# Shaping a nanobody against a RusA-like endonuclease

The surface in question, on a RusA-like Holliday junction resolvase from an unclassified Bosea, is made of two helical stretches and the loops that follow them. It mixes aliphatic and aromatic side chains with charged residues and several glycines. The binder is a 116-residue nanobody.

Target sequence: MKVVQLDLPLPVSANRIWRTTKTGRTYLNPEYKDWRKAALTSLWTQKPAGGFPYFSGAFDAQITVALKMRGDIDNRIKPLLDFLASAGIIENDKHAHGASITRSADVRAGMCRVHVYETKEAA

Starting nanobody: QVQLVESGGGLVQPRGSLRLSCAASGFTSSIYYISWYRQAPGKEREMVSTIYIKLDMTNYSDSVKGRFTISRDNAKNTVYLHMNSLKPEDTAVYYCNARTRDGNPWGQGTQVTVSS

Backbone model:
């Protein structure tokens, strides 16, 4: 069974991924771009010898954040799944069978833990 | 399918420079990232540098950081490895590898030899 466990910096909230100019054009928030760089560095240092598995089908994601993380926890799911897709871990976040996010004392402030595993499907 | 062809290898003097090319063809929109690897005789293949297409980011191994630069030309579907300040220790067959939706194809390799 395919599984990935990652410790990543906590992403910016989903409502802060994009910004809009006065003329109505959208662009990526610089803080989100900076977060992606930090997340990629963390991913690189955690790469197993055989590389990360690729999730082309249904998957479940379990995300854990710090107990005292400020703001709504659900807003952190989207940026994490988008990052995993862009990094070639998952094909697309639309294949998520489920995604959960929980606060825990085991996670330090500013960090999150992400477990991705293959969802059992009819053979 | 994605196919990769390396080119640009050759014989070069120490402290010299060389540019390798990794030309991608086929379903190139499926490529998430391209990595350069190298393998010297009797050694294990080691990662040198990666360019993440979707994230527009790059990473380097410690042994080449500051000397090598990876870049791409979107119009030509080609990734370059610019190698500067070359050392005899850089002598190896250099391979490119892609992580794609359909698999992880390798190129055939290109020989780089650094000798005085």
């Amino acid at each position: 069974m395919k599984v990935v466990q990652l410790d990543l910096p906590l992403p910016v909230s989903a409502n802060r991924i994009w910004r809009t100019t006065k003329t109505g054009r959208t662009y990526l928030n610089p803080e989100y771009k900076d977060w992606r760089k930090a997340a990629l560095t963390s991913l690189w240092t955690q790469k197993p010898a055989g590389g990360f598995p690729y999730f082309s089908g249904a998957f479940d994601a379990q995300i854990t954040v710090a107990l005292k993380m400020r703001g709504d926890i659900d807003n952190r799911i989207k940026p994490l799944l988008d990052f995993l897709a862009s990094a070639g871990i998952i094909e697309n976040d639309k294949h998520a069978h489920g995604a959960s996010i929980t606060r825990s004392a085991d996670v330090r402030a500013g960090m999150c833990r992400v477990h991705v595993y293959e969802t059992k499907e009819a053979a | 399918q994605v196919q990769l062809v390396e080119s640009g290898g050759g014989l070069v003097q120490p402290r010299g420079s060389l540019r390798l090319s990794c030309a991608a063809s086929g379903f190139t929109s499926s490529i998430y990232y391209i990595s350069w690897y190298r393998q010297a005789p009797g050694k294990e293949r080691e990662m040198v540098s990666t360019i993440y297409i979707k994230l527009d980011m790059t990473n380097y191994s410690d042994s080449v950081k500051g000397r090598f630069t990876i870049s791409r030309d979107n119009a030509k579907n080609t990734v370059y490895l610019h190698m500067n300040s070359l050392k005899p220790e850089d002598t190896a067959v250099y391979y490119c590898n892609a992580r794609t939706r359909d698999g992880n194809p390798w190129g055939q390799g290109t020989q780089v030899t650094v000798s005085s």

Numbering is sequential along each chain, with no antibody scheme applied. On the target, the helical stretches span R36 to W44 and F83 to A87, and the loops K47 to Y54 and G88 to E91. Every structure and binding change here is computed, and none has been confirmed by measurement.

All mutations are in the nanobody, and each trial starts from the best design so far, the template. The starting template cannot be placed reliably on the target.

## Trial 1: L55G

What L55G produces is weaker predicted binding. It strips a hydrophobic side chain from CDR2 and loosens the backbone, but neither version has a dependable placement, so no contact explains the loss.

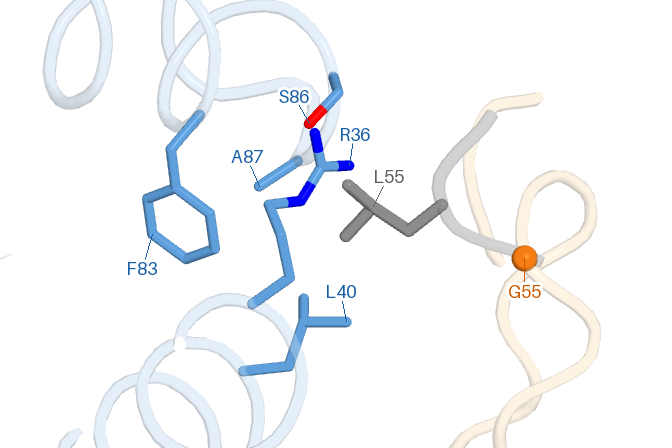
L55G near target R36, L40 and F83, with the old side chain gray, the new residue orange and the target's residues blue. Here and below, any dashes link polar atoms that lie close in one sampled model; the text counts only contacts that most of the models share.

## Trial 2: Y32W

When Y32W is introduced, predicted binding declines. CDR1 gains a larger aromatic ring, yet the binding mode stays unresolved and offers no explanation.

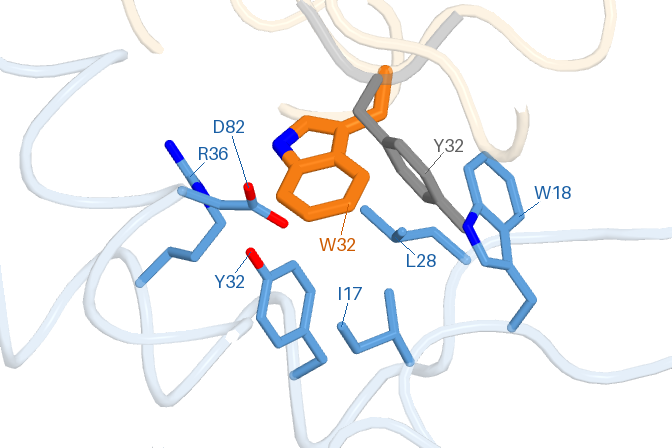
Y32W near target I17, W18 and L28, with the old binder laid onto the new pose.

## Trial 3: L55F, R99M, R101D

With L55F, R99M and R101D, modelled affinity falls. CDR2 gains a ring while CDR3 trades two positive charges for a neutral and an acidic residue. The placement remains uncertain, and the effects cannot be separated.

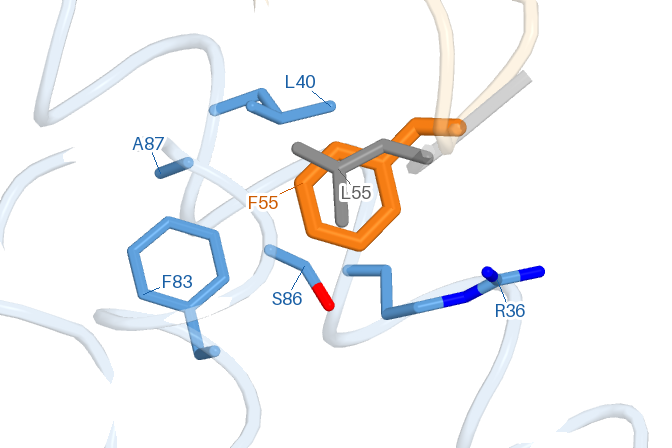
L55F near target L40, F83 and A87.

## Trial 4: Y32M, K54A, N59T

Together, Y32M, K54A and N59T produce weaker predicted binding. CDR1 swaps a ring for a flexible chain, and CDR2 loses a charge and an amide. There is still no trustworthy interface to interpret.

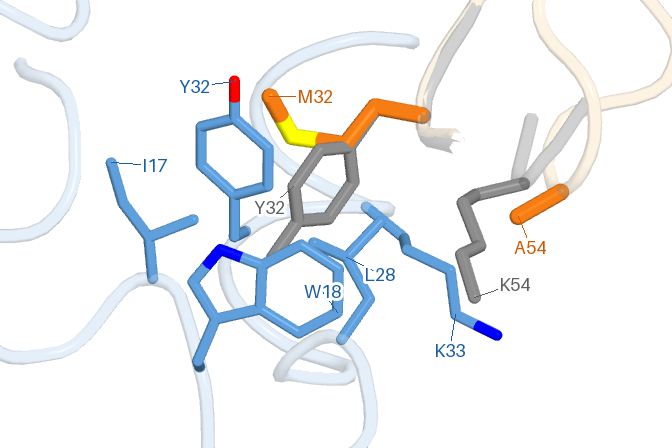
Y32M and K54A near target W18, L28 and K33, with the old binder laid onto the new pose.

## Trial 5: Y52F, L55I, R99Y

When Y52F, L55I and R99Y go in, computed binding declines. Two conservative CDR2 changes accompany the loss of a CDR3 charge, and the nanobody again fails to settle, leaving the cause open.

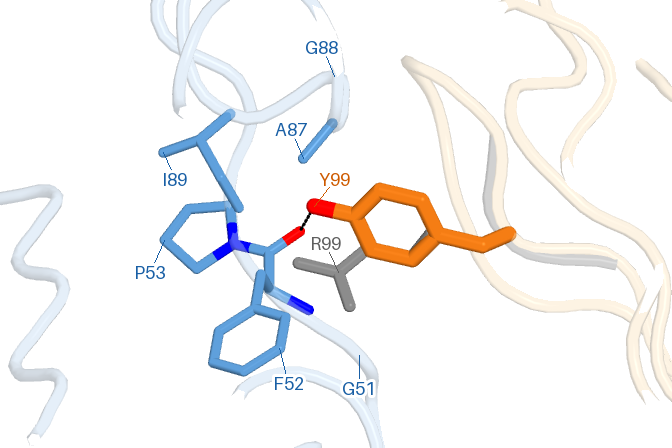
R99Y near target F52, P53 and G88, with the old binder laid onto the new pose.

## Trial 6: Y32M, N59R, R101S

With Y32M, N59R and R101S, predicted affinity rises sharply, and this becomes the template. A defined interface appears. In CDR2, R59 lies along target L40 and W44 and hydrogen-bonds to target T41 and the backbone of K37. In CDR1, M32 rests against target Y54 and G88, while S101 in CDR3 only grazes that tyrosine.

Arginine plausibly suits this helix because its long stem covers hydrophobic surface while its tip donates hydrogen bonds. Still, no single mutation can take the credit, and Y32M was also part of the losing trial 4.

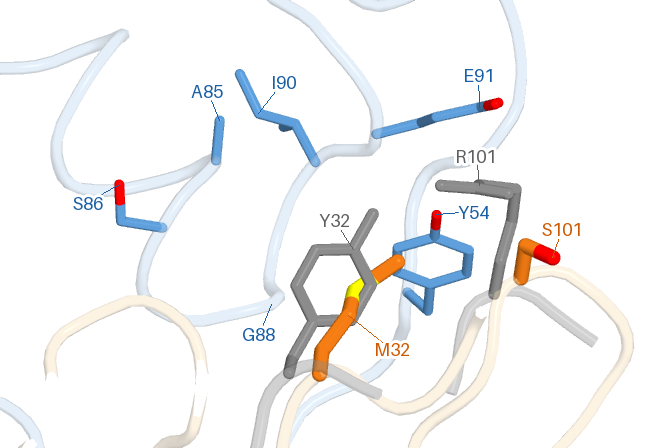
Y32M and R101S near target Y54, G88 and E91.

## Trial 7: Y52V, L55Q, R59V

What Y52V, L55Q and R59V produce is much weaker predicted binding. In the template, Y52 touches target L40, and L55 nestles among target L40, F83, S86 and A87. Shrinking one, making the other polar and removing the R59 hydrogen bonds probably undermines the CDR2 face, and the defined placement disappears.

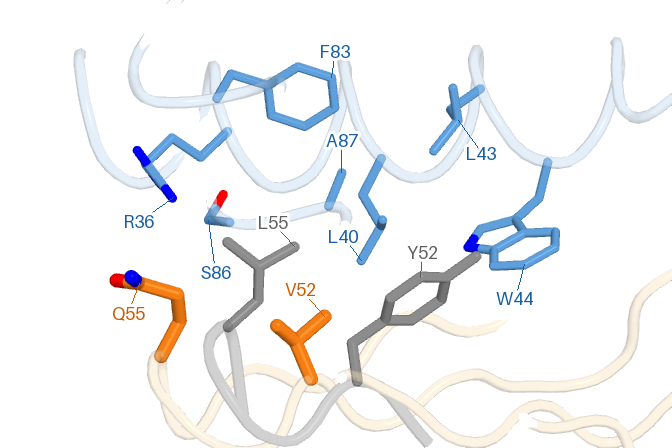
L55Q and Y52V near target L40, W44 and F83.

## Trial 8: T50I, R59D, T100V

When T50I, R59D and T100V are introduced, predicted binding declines steeply and the docking becomes unreliable. The binder's T50 sat against target W44, and T100 brushed target Y54. Aspartate has neither the reach nor the donors of R59, which makes it a suspect, though not an isolated one.

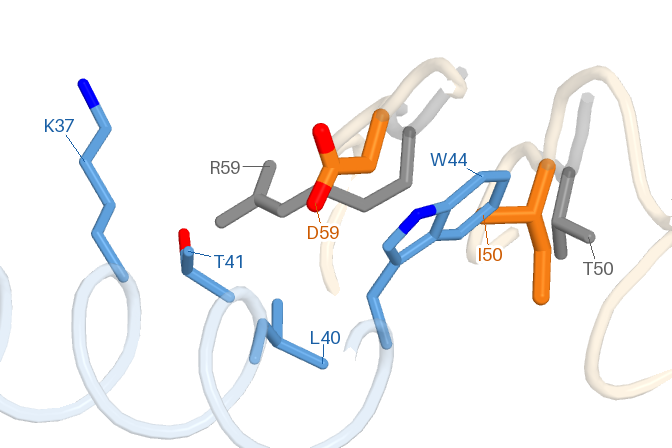
R59D and T50I near target K37, T41 and W44.

## Trial 9: T50D

With T50D alone, modelled affinity falls a long way, and the nanobody loses its seat. This CDR2 threonine lies against target W44, where a carboxylate would probably shed water without finding a compensating partner.

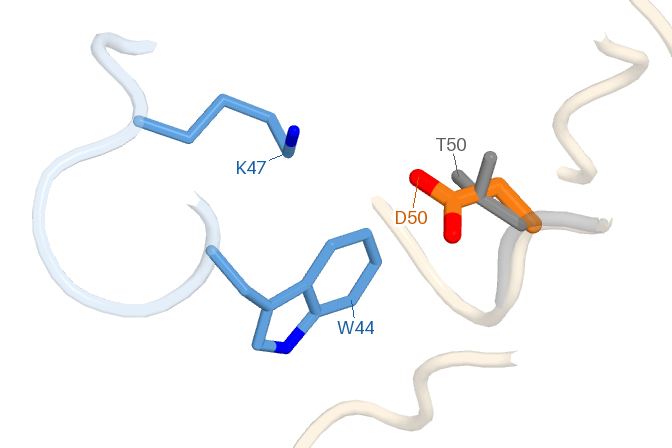
T50D near target W44 and K47, with the variant laid onto the earlier pose.

## Trial 10: K54R

What K54R produces is tighter predicted binding, so it joins the template. Lysine and arginine at this CDR2 position both lean on target S86. The broader guanidinium may fit better, but the contacts show no difference to account for the gain.

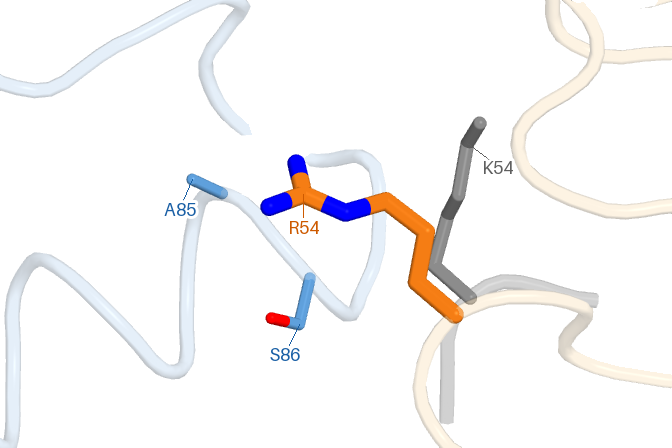
K54R near target A85 and S86.

## Trial 11: R99Q

When R99Q is introduced, computed binding drops sharply and no stable arrangement remains. From CDR3, R99 hydrogen-bonds to the backbone of target F52 and G88 and lies against target Y54. Glutamine is probably too short, with too few donors, to bridge both loops.

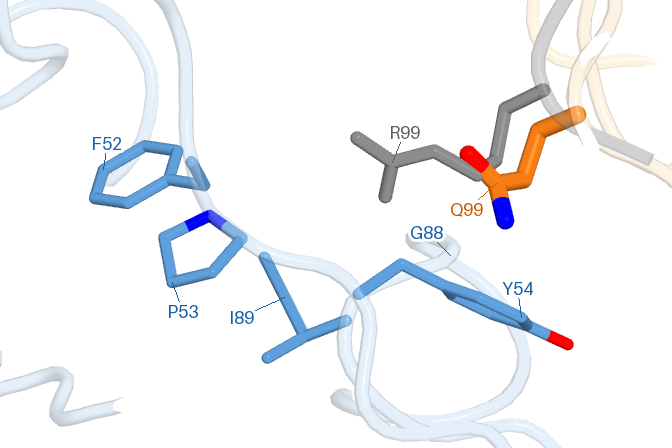
R99Q near target F52, Y54 and G88.

## Trial 12: R54D, L55Q, R59I

With R54D, L55Q and R59I, predicted affinity falls. The nanobody shifts: D54 makes no consistent contact, Q55 merely skims target R36, and I59 keeps target L40 but loses W44 and the hydrogen bonds. The binder's Y33 also leaves target A87 and G88, and M57 leaves target R36, so the loss appears widely spread.

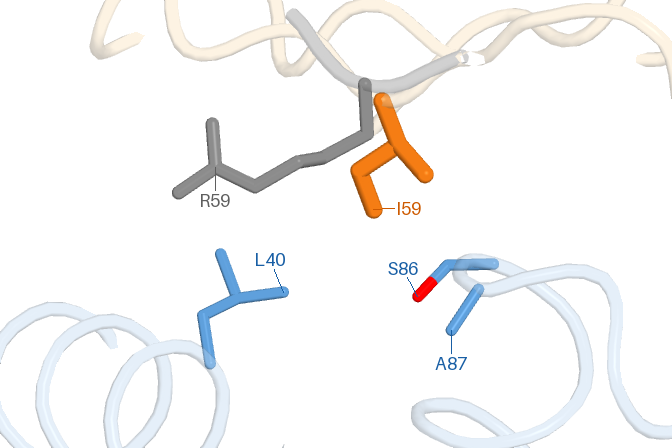
R59I near target L40, S86 and A87, with the old binder laid onto the new pose.

## Trial 13: S101D

What S101D produces is far weaker predicted binding, with no reliable placement. The serine only just reached target Y54, so lost contact explains little. Repulsion from nearby target E91 is one possibility.

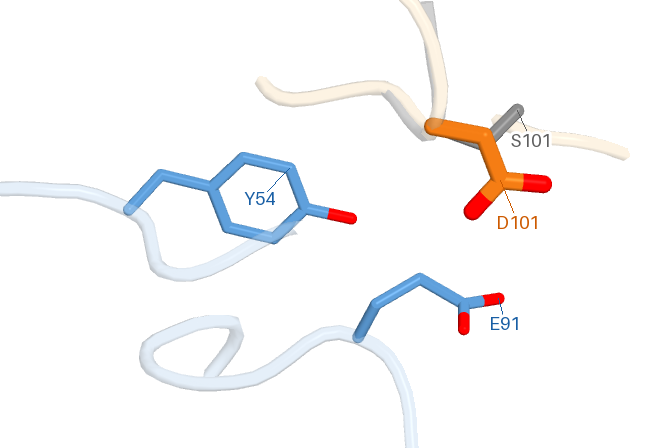
S101D near target Y54 and E91, with the variant laid onto the earlier pose.

## Trial 14: Y33K

When Y33K goes in, modelled binding declines severely and the interface is no longer defined. This CDR1 tyrosine covered target A87 and G88, a spot with no side-chain charge to balance a lysine.

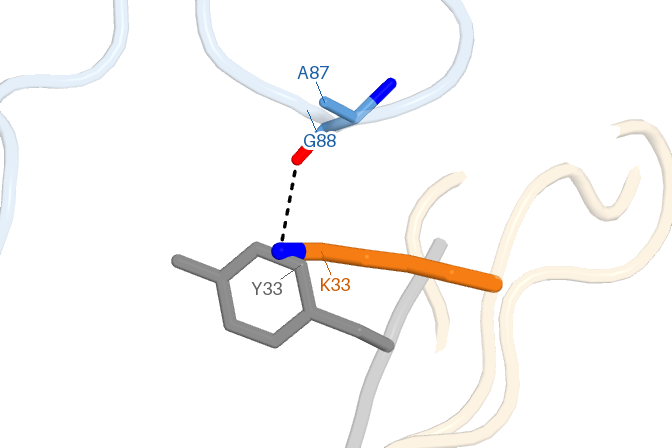
Y33K near target A87 and G88.

## Trial 15: R54K, R59Y, T100V

With R54K, R59Y and T100V, predicted affinity plunges and the placement becomes doubtful. R54K undoes the gain at target S86, and T100V alters a light contact with target Y54. Since lysine at binder position 54 supported a defined complex earlier, the other two, especially losing R59 from the target helix, are likelier causes.

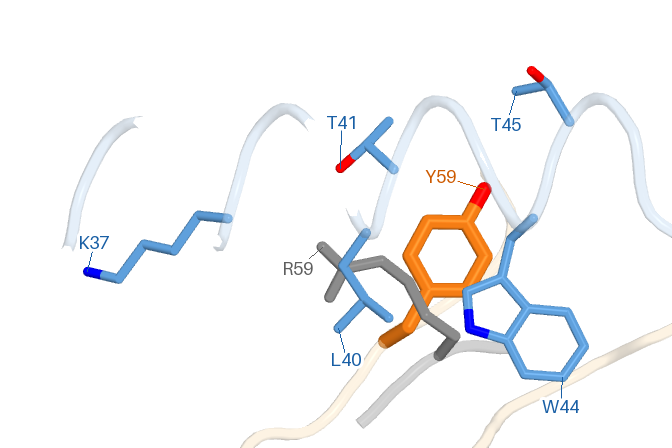
R59Y near target K37, T41 and W44.

## Trial 16: R59W

What R59W produces is much weaker predicted binding, again without a settled position. Here the arginine is tested alone. Tryptophan offers ample hydrophobic surface, but its rigid ring probably cannot follow target L40 and W44 while also hydrogen-bonding to T41 and the K37 backbone.

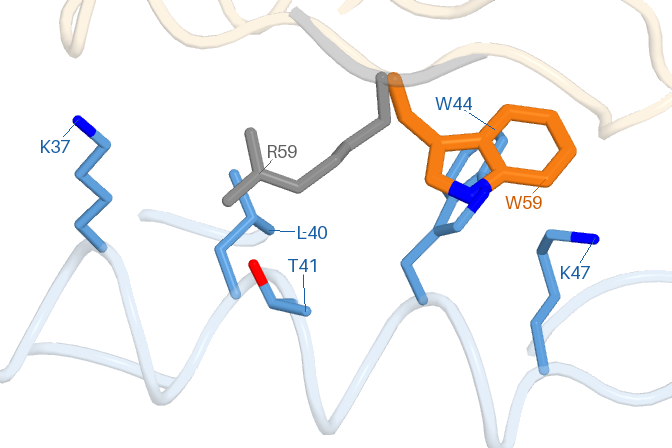
R59W near target L40, T41 and W44, with the variant laid onto the earlier pose.

## Trial 17: Y33Q

When Y33Q is introduced, predicted binding improves greatly, and the mutation is carried forward. Glutamine touches target A87 and G88 more lightly than tyrosine did, and the binder's L55 loses A87. The gains lie elsewhere: M32 reaches target E91, framework Y37 meets target G50, and framework M47 forms a backbone-to-backbone hydrogen bond with target A49.

Removing the ring may let the nanobody settle closer to the target loops. Lysine also removed it and fared badly, so staying neutral seems to matter.

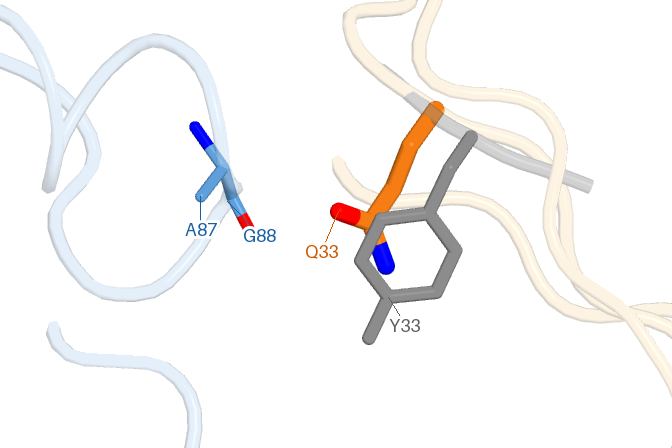
Y33Q near target A87 and G88.

## Trial 18: R54Q, R99G, G103S

With R54Q, R99G and G103S, computed affinity falls steeply and the docking turns uncertain. R54 had touched target S86, and G103 in CDR3 had grazed target Y54. Glycine erases the R99 hydrogen bonds to target F52 and G88, which fits trial 11, though the other mutations may contribute.

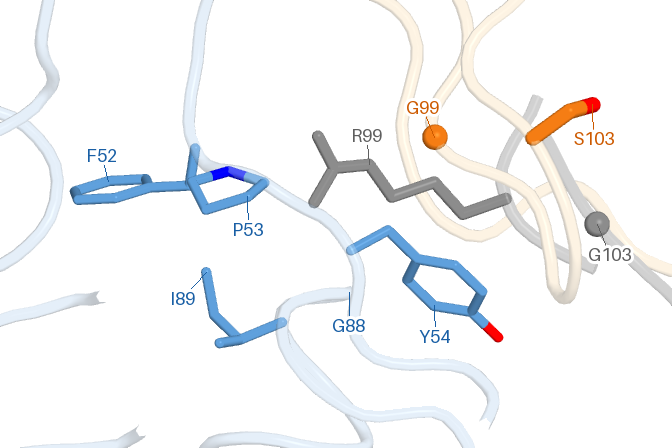
R99G and G103S near target F52, Y54 and G88.

## Trial 19: S101Y, G103R, N104F

What S101Y, G103R and N104F produce is far weaker predicted binding. Y101 gains a hydrogen bond from its backbone to target Y54 and presses against target E91, and L55 regains target A87. However, R103 and F104 make no lasting contact, whereas N104 had rested on target Y54.

The binder also loses M32's contact with target E91, M47's hydrogen bond to target A49 and R99's packing against target G88. The extra CDR3 bulk may unseat these loop contacts.

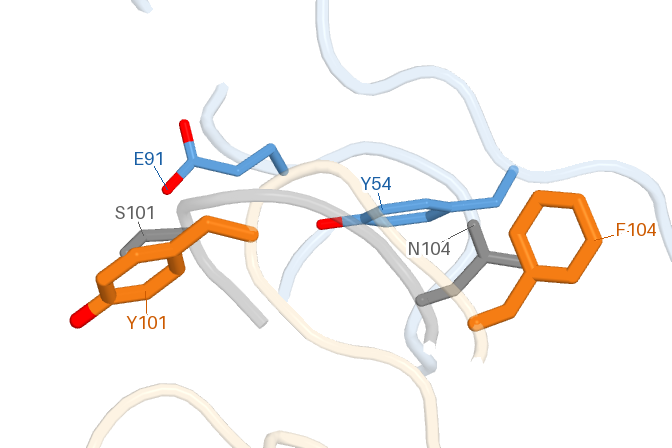
S101Y and N104F near target Y54 and E91.

## What this target wants

The best design overall comes from trial 17 and carries Y32M, Y33Q, K54R, N59R and R101S. It is predicted to bind far better than the start, through a confidently modelled interface.

Final nanobody: QVQLVESGGGLVQPRGSLRLSCAASGFTSSIMQISWYRQAPGKEREMVSTIYIRLDMTRYSDSVKGRFTISRDNAKNTVYLHMNSLKPEDTAVYYCNARTSDGNPWGQGTQVTVSS

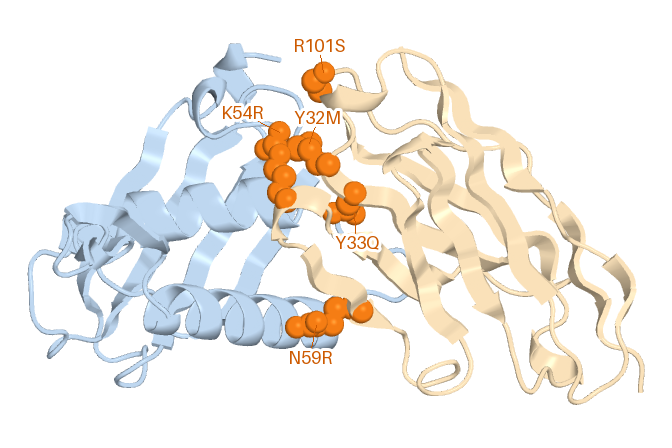
The whole final complex, with the target pale blue, the binder pale orange and side chains that differ from the start as orange spheres.

The predictions favor two arginine anchors, each supported by a single substitution. The binder's R59 grips the target helix from K37 to W44, and R99 links the target backbone at F52 and G88.

Around target L40 and W44, the favored design keeps uncharged packing residues: T50, Y52, L55 and M57, of which only T50 was tested alone in a defined complex. Its framework adds backbone hydrogen bonds from M47 to target A49 and from Y60 to target W44. The binder's M32, T100 and N104 gather around target Y54.

The models also prefer arginine to lysine at binder position 54, neutral glutamine at 33 and a small, uncharged serine at 101. They disfavor aspartate at 50 or 101, lysine at 33, the combined enlargement of 101, 103 and 104, and every tested replacement of either anchor.